# Mutational analysis of a minibinder against an Asgard Roadblock/LAMTOR2 domain protein

Target, a Roadblock/LAMTOR2 domain-containing protein from the Asgard group: MSSHLDPAKEKELVELLMGLTNYADLDAIAVVSKQGVKLAYFATEDSEADPDLMAAVSAALLMTGDMAASKLELSDLYEVVVRGKDGFVVLSHAGEFLLMGSAKDLTSMGLAVTQMRKYAKEVGELLGQ

Starting design, an 81-residue minibinder: SEEERRKVKQALAVATNLAKVVRRRVAKKGNKEKVAAVDKIFAEIKEANQITDNLGGGEFLKYVTKESVAAIVLRLYALLQ

Predicted starting complex, target first:
Amino acid sequence: MSSHLDPAKEKELVELLMGLTNYADLDAIAVVSKQGVKLAYFATEDSEADPDLMAAVSAALLMTGDMAASKLELSDLYEVVVRGKDGFVVLSHAGEFLLMGSAKDLTSMGLAVTQMRKYAKEVGELLGQ
Amino acid sequence: SEEERRKVKQALAVATNLAKVVRRRVAKKGNKEKVAAVDKIFAEIKEANQITDNLGGGEFLKYVTKESVAAIVLRLYALLQ
Repeated sequence: MSSHLDPAKEKELVELLMGLTNYADLDAIAVVSKQGVKLAYFATEDSEADPDLMAAVSAALLMTGDMAASKLELSDLYEVVVRGKDGFVVLSHAGEFLLMGSAKDLTSMGLAVTQMRKYAKEVGELLGQ
Repeated sequence: SEEERRKVKQALAVATNLAKVVRRRVAKKGNKEKVAAVDKIFAEIKEANQITDNLGGGEFLKYVTKESVAAIVLRLYALLQ
């Protein structure tokens, strides 16, 4: 992480991210810049994810999702969900950033999707101060 | 417009960061052909940035759009395969 985030905001950010992670039983959660650079990343000890790849792919997916929503006249994009056989990723705008959550267990996917907008809004407001 | 310029610059930054990660990954696997393909894409992104920075008003949109940058992203995805 760059040195842009003061300690008090960092603590609040961690509390928000842990809140969503615990609520939806996520394996990983990240805050990423619009350009795909990782700001914060938390994952379970068993994660084999490449955090930099996840961050860059997440930003690219949201960018193309925004374009698709516009082209298909769906208005503002809320989230992008990538669901595979062995897990899911949920992405949403968080102000000037994006929020990414993922898990290998699909059990909580619906909950993660439902809550993503609320947490992403709060993350965006916290970091946009 | 300047709003459109900002959005295109944002998209080019996304493509640049994706290209960096893709290059690292394909280079680690020793795939010289894919590394060369990524380096060609870097050159295309550099040219697109120069056009976006240097053509005034909306003139740059004749050459660089969010759609053309999205096509670059799809080519980078193909190289991850």

The site is a largely hydrophobic helical surface that includes target L53, A56, V57, A59, A60, L61, M63 and M67. It is flanked by target D52 and K71 and lies beside the target's K34–V37 loop. The binder faces it with helices 1 and 4. All structures and binding effects described here come from computation, and none has been measured experimentally. Each variant is compared with the parent, the best design at that point.

## Q10Y and K66M

Together, Q10Y and K66M are predicted to improve binding. In helix 1, glutamine only grazes target K34 and Q35, whereas the broader tyrosine rests against target K34 and M63. In helix 4, methionine keeps lysine's contact with target M67 while removing a charge beside that nonpolar residue. Either mutation could account for the gain, and both are carried forward.

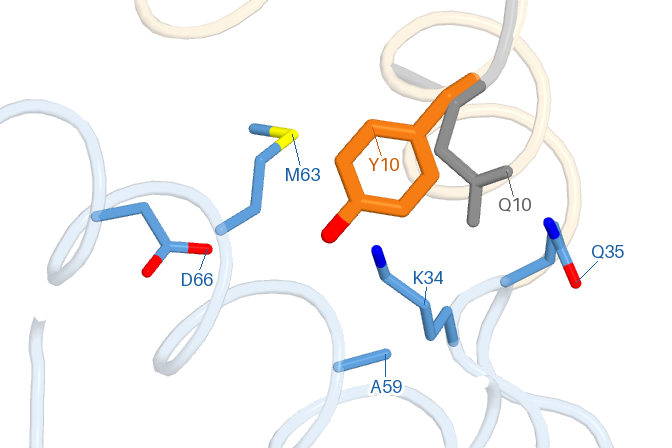
Q10Y near target K34, Q35 and M63, with the old side chain in gray, the new one in orange and target residues in blue. Here and below, any dashes link polar atoms that lie close in one sampled model; some don't hold up in repeat predictions, and the text doesn't count them.

## Y10H

The Y10H variant ranks about level with the parent. Histidine gives up target M63 but stays against target K34, forms a hydrogen bond to its backbone and meets the neighboring Q35. Polar contact with the loop may offset the lost hydrophobic contact. The parent keeps Y10.

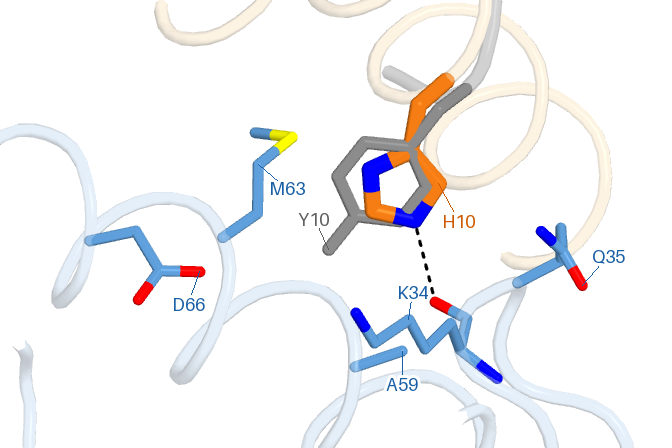
Y10H beside target K34, Q35 and M63.

## N17S

N17S, in helix 1, is predicted to impair binding. Like asparagine, serine forms a hydrogen bond to the backbone of target Q35, and it also lies against target G36. These contacts do not explain the loss, although the shorter side chain may make the bond with poorer geometry. N17 stays.

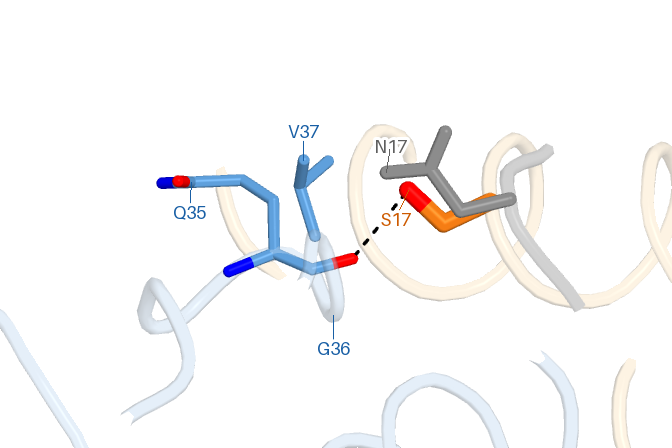
N17S with target loop residues Q35, G36 and V37.

## A70N

A70N leaves predicted binding essentially unchanged. Both side chains at this helix 4 position sit against target M67, and asparagine adds a hydrogen bond to target T64. The cost of stripping water from the amide may cancel the value of that bond. The mutation is not adopted.

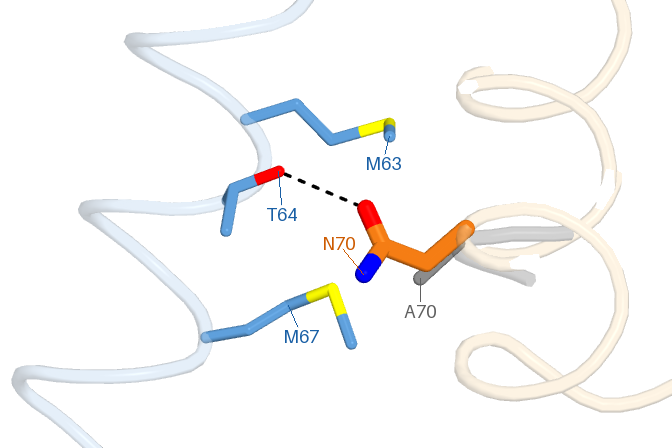
A70N near target M63, T64 and M67.

## L18V

L18V ranks worse than the parent. Leucine extends from helix 1 onto target A56, while the valine variant cannot be placed reliably on the target, so its contacts are unknown. Valine is shorter and branches close to the backbone, which may compromise both its fit and the helix. L18 is retained.

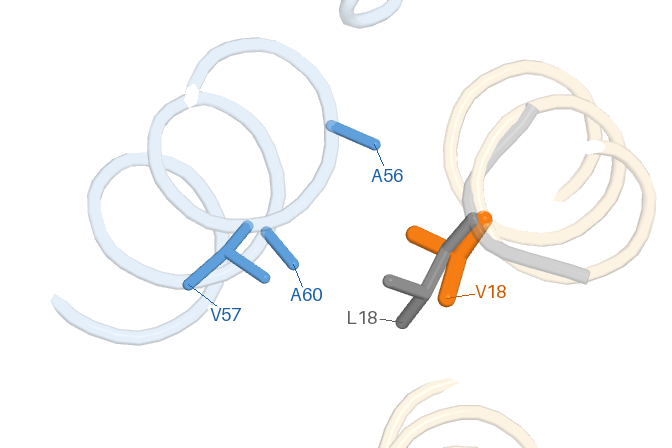
L18V with target A56, V57 and A60.

## N17G

The N17G variant is predicted to bind more weakly. Glycine has no side chain to replace asparagine's hydrogen bond to the target Q35 backbone, and the modelled binding arrangement becomes uncertain. The missing amide and a more flexible helix 1 could both contribute. The parent is unchanged.

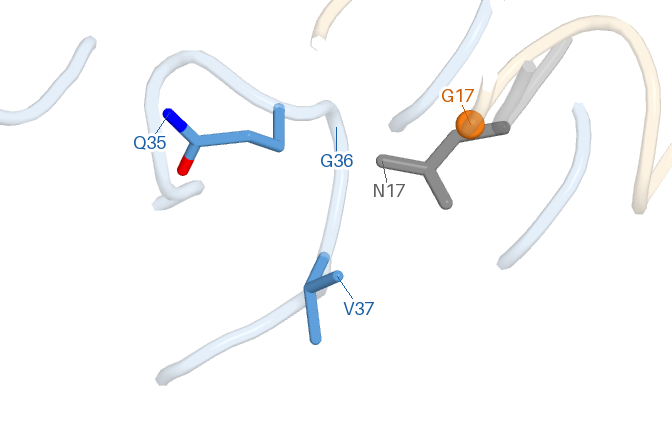
N17G alongside target Q35, G36 and V37.

## V21A

V21A gives a predicted gain. Valine in helix 1 contacts target D52, L53 and A56, of which alanine keeps only L53. Meanwhile, binder Y77 in helix 4 comes into contact with target V57, suggesting that the smaller residue lets the binder settle differently against the hydrophobic surface. This variant becomes the parent.

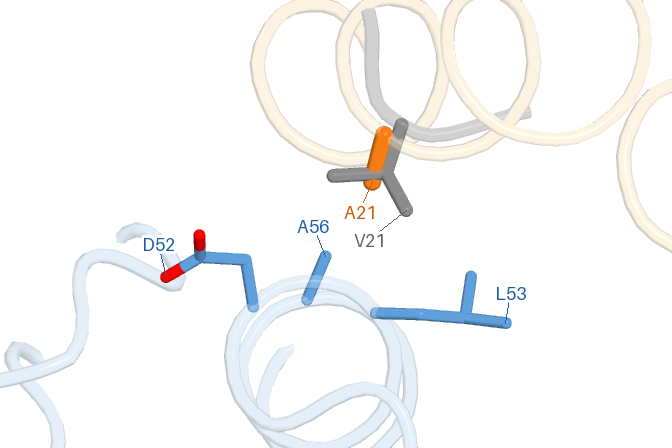
V21A facing target D52, L53 and A56.

## R25K

R25K makes no appreciable difference to the ranking. In the starting design, this helix 1 arginine forms a salt bridge with target D50, but in the current parent it merely brushes target L53. Lysine keeps the positive charge and leans more fully on L53, with no evident benefit. R25 remains.

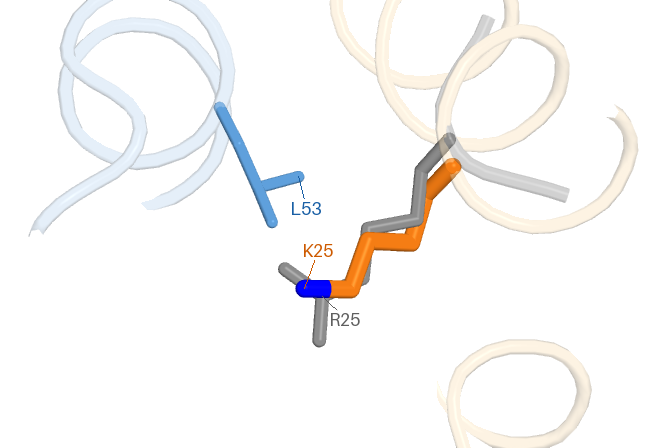
R25K next to target L53.

## A11L

A11L produces a large predicted loss. Leucine contacts target M63 from helix 1, as alanine does, but the adjacent binder Y10 loses its own contact there. The larger side chain may crowd this part of the interface. Separation from M63 is unlikely to be the whole explanation, since Y10H gives up that contact without penalty. A11 is kept.

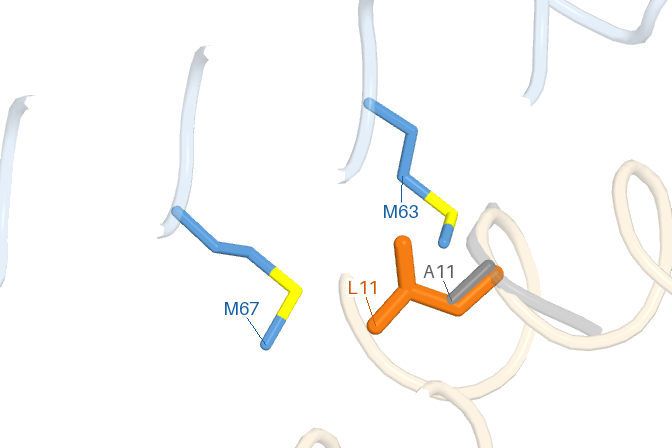
A11L with target M63 and M67.

## E33A

E33A is predicted to be neutral. The position lies in helix 2, and neither glutamate nor alanine makes a persistent contact with the target. Removing the charge therefore seems to matter little to the interface, and the parent stands.

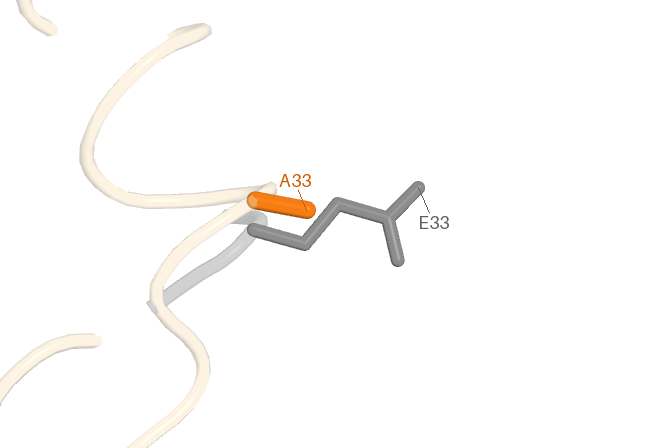
E33A, with no target residue close enough to be drawn.

## A11F and E67D

The combination of A11F and E67D ranks worse. Phenylalanine in helix 1 keeps alanine's contact with target M63 and extends to target M67. In helix 4, the shorter aspartate preserves glutamate's salt bridge with target K71 but no longer reaches target M67, and binder M66 loses that contact too.

The ring may displace helix 4 from the methionine, but the effects of the two mutations cannot be separated. The loss is milder than with A11L, so size at position 11 does not by itself set the penalty. Neither mutation is kept.

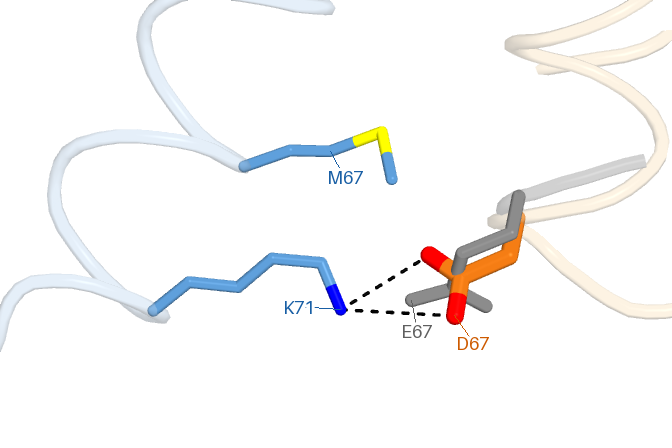
E67D with target M67 and K71.

## V22S

The V22S variant ranks much like the parent. Valine in helix 1 makes only glancing contact with target L53, and serine has no lasting partner on the target. Tolerance of a small polar residue suggests that the position is peripheral. V22 stays in place.

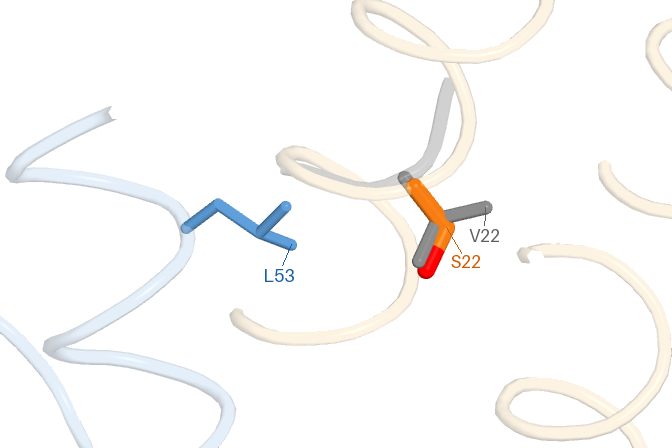
V22S near target L53.

## L18I

L18I is predicted to impair binding severely. In this parent, leucine lies across target A56 and V57, whereas the isoleucine variant yields no dependable model of the complex. The two residues are alike in size and hydrophobicity, which points to shape. Isoleucine, like valine, branches at the β-carbon and may fit poorly where helix 1 meets the target helix. The parent retains leucine.

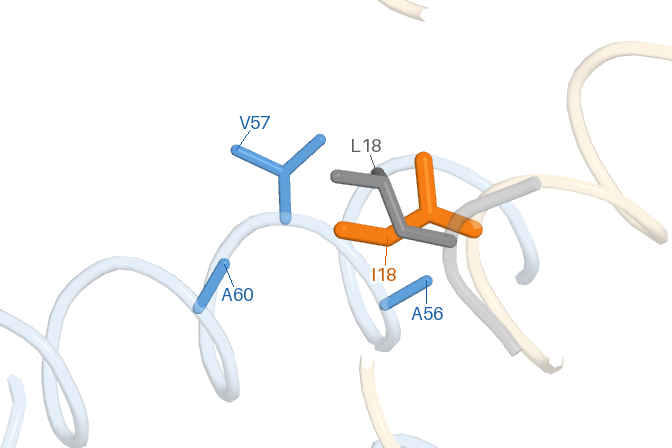
L18I with target A56, V57 and A60.

## Y77F

The Y77F variant is predicted to bind more tightly. Tyrosine in helix 4 contacts target V57, while phenylalanine also engages target A60 and L61. Removing the hydroxyl, which is costly to bury without a hydrogen-bond partner, probably lets the ring sit deeper in this nonpolar patch. Y77F is carried into the new parent.

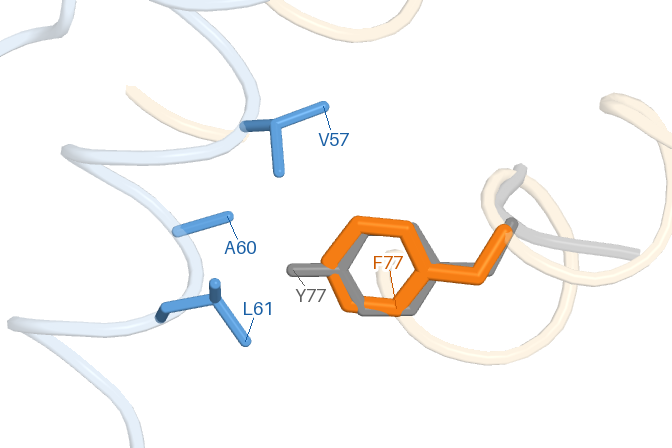
Y77F beside target V57, A60 and L61.

## R25K revisited

On the current parent, R25K again ranks about the same. Arginine and lysine both just skim target L53. Neighboring binder R24 gains a salt bridge with target D50, but such pairs often contribute little when exposed to water, which may be the case here. The mutation is not taken up.

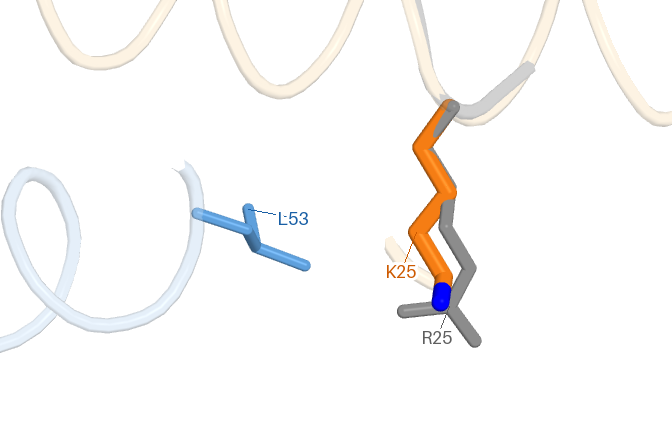
R25K and nearby target L53.

## N17K

N17K results in a predicted loss. Lysine lies along target G36 and V37 but lacks asparagine's hydrogen bond to the target Q35 backbone. Taken with the serine and glycine variants, this suggests that the loop favors the particular reach and bonding geometry of asparagine, which is retained.

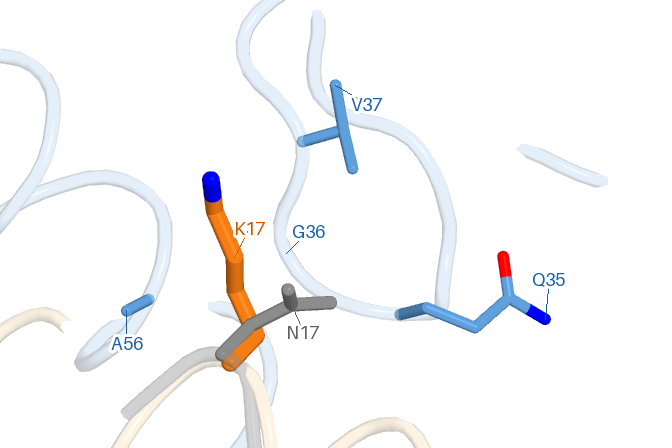
N17K with target Q35, G36, V37 and A56.

## E33A revisited

Repeating E33A on the current parent has no clear effect on predicted binding. As before, neither residue engages the target consistently from helix 2, and the parent keeps its glutamate.

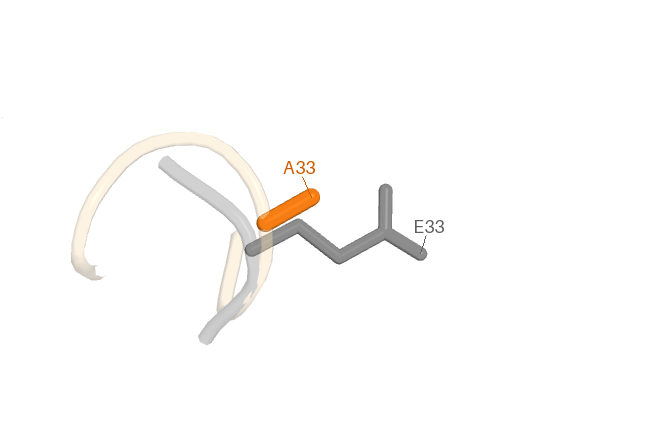
E33A on the binder, with no target residue near enough to show.

## L80M

L80M ranks on a par with the parent. Leucine, near the end of helix 4, rests on target L53, while methionine meets target V57 instead. The exchange of hydrophobic partners appears to be roughly even, and L80 stays.

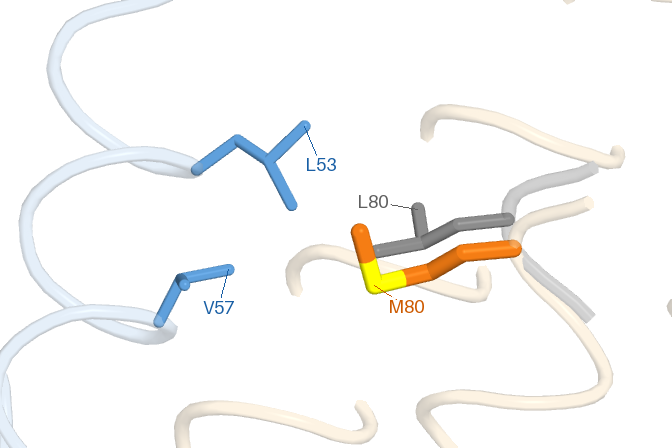
L80M with target L53 and V57.

## Final design and target preferences

The best design overall: SEEERRKVKYALAVATNLAKAVRRRVAKKGNKEKVAAVDKIFAEIKEANQITDNLGGGEFLKYVTMESVAAIVLRLFALLQ

This design carries Q10Y, V21A, K66M and Y77F. It ranks far better than the starting design, and its interface is predicted with confidence.

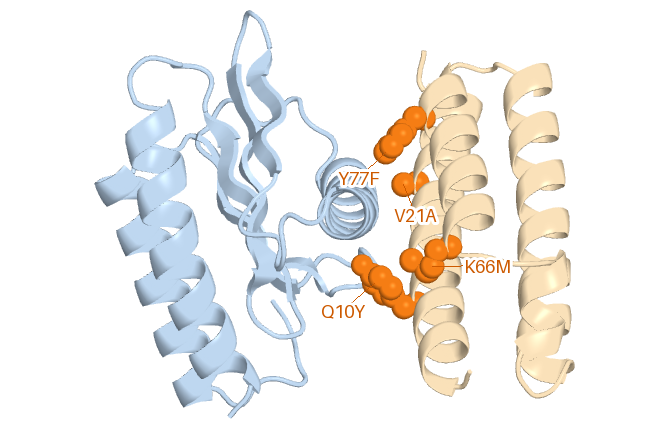
The final complex, with the target in pale blue, the binder in pale orange and side chains that differ from the start as orange spheres.

The predictions favor a closely fitted hydrophobic face with polar contacts at its margins. On binder helix 1, V14 covers target Q35, A59, A60 and M63, although it is never varied. Leucine is preferred at 18, against target A56 and V57, and asparagine at 17, bonded to the target Q35 backbone. Alanine is favored at 11 and 21, opposite target M63 and L53, and tyrosine or histidine serves about equally at 10.

On binder helix 4, the predictions favor phenylalanine at 77 over the target V57, A60 and L61 patch. Binder M66 and A70 meet target M67, though the separate value of M66 is untested, and position 80 accepts leucine or methionine. At the margins, binder R24 and E67 form salt bridges with target D52 and K71, respectively.

The predictions disfavor β-branched residues at binder position 18, serine, glycine or lysine at 17, added bulk at 11 or 21, and a ring hydroxyl at 77. An extra hydrogen bond from position 70 and the mutations tried at 22, 25 and 33 bring no predicted gain, suggesting that fit within the central face matters more than additional contacts around it.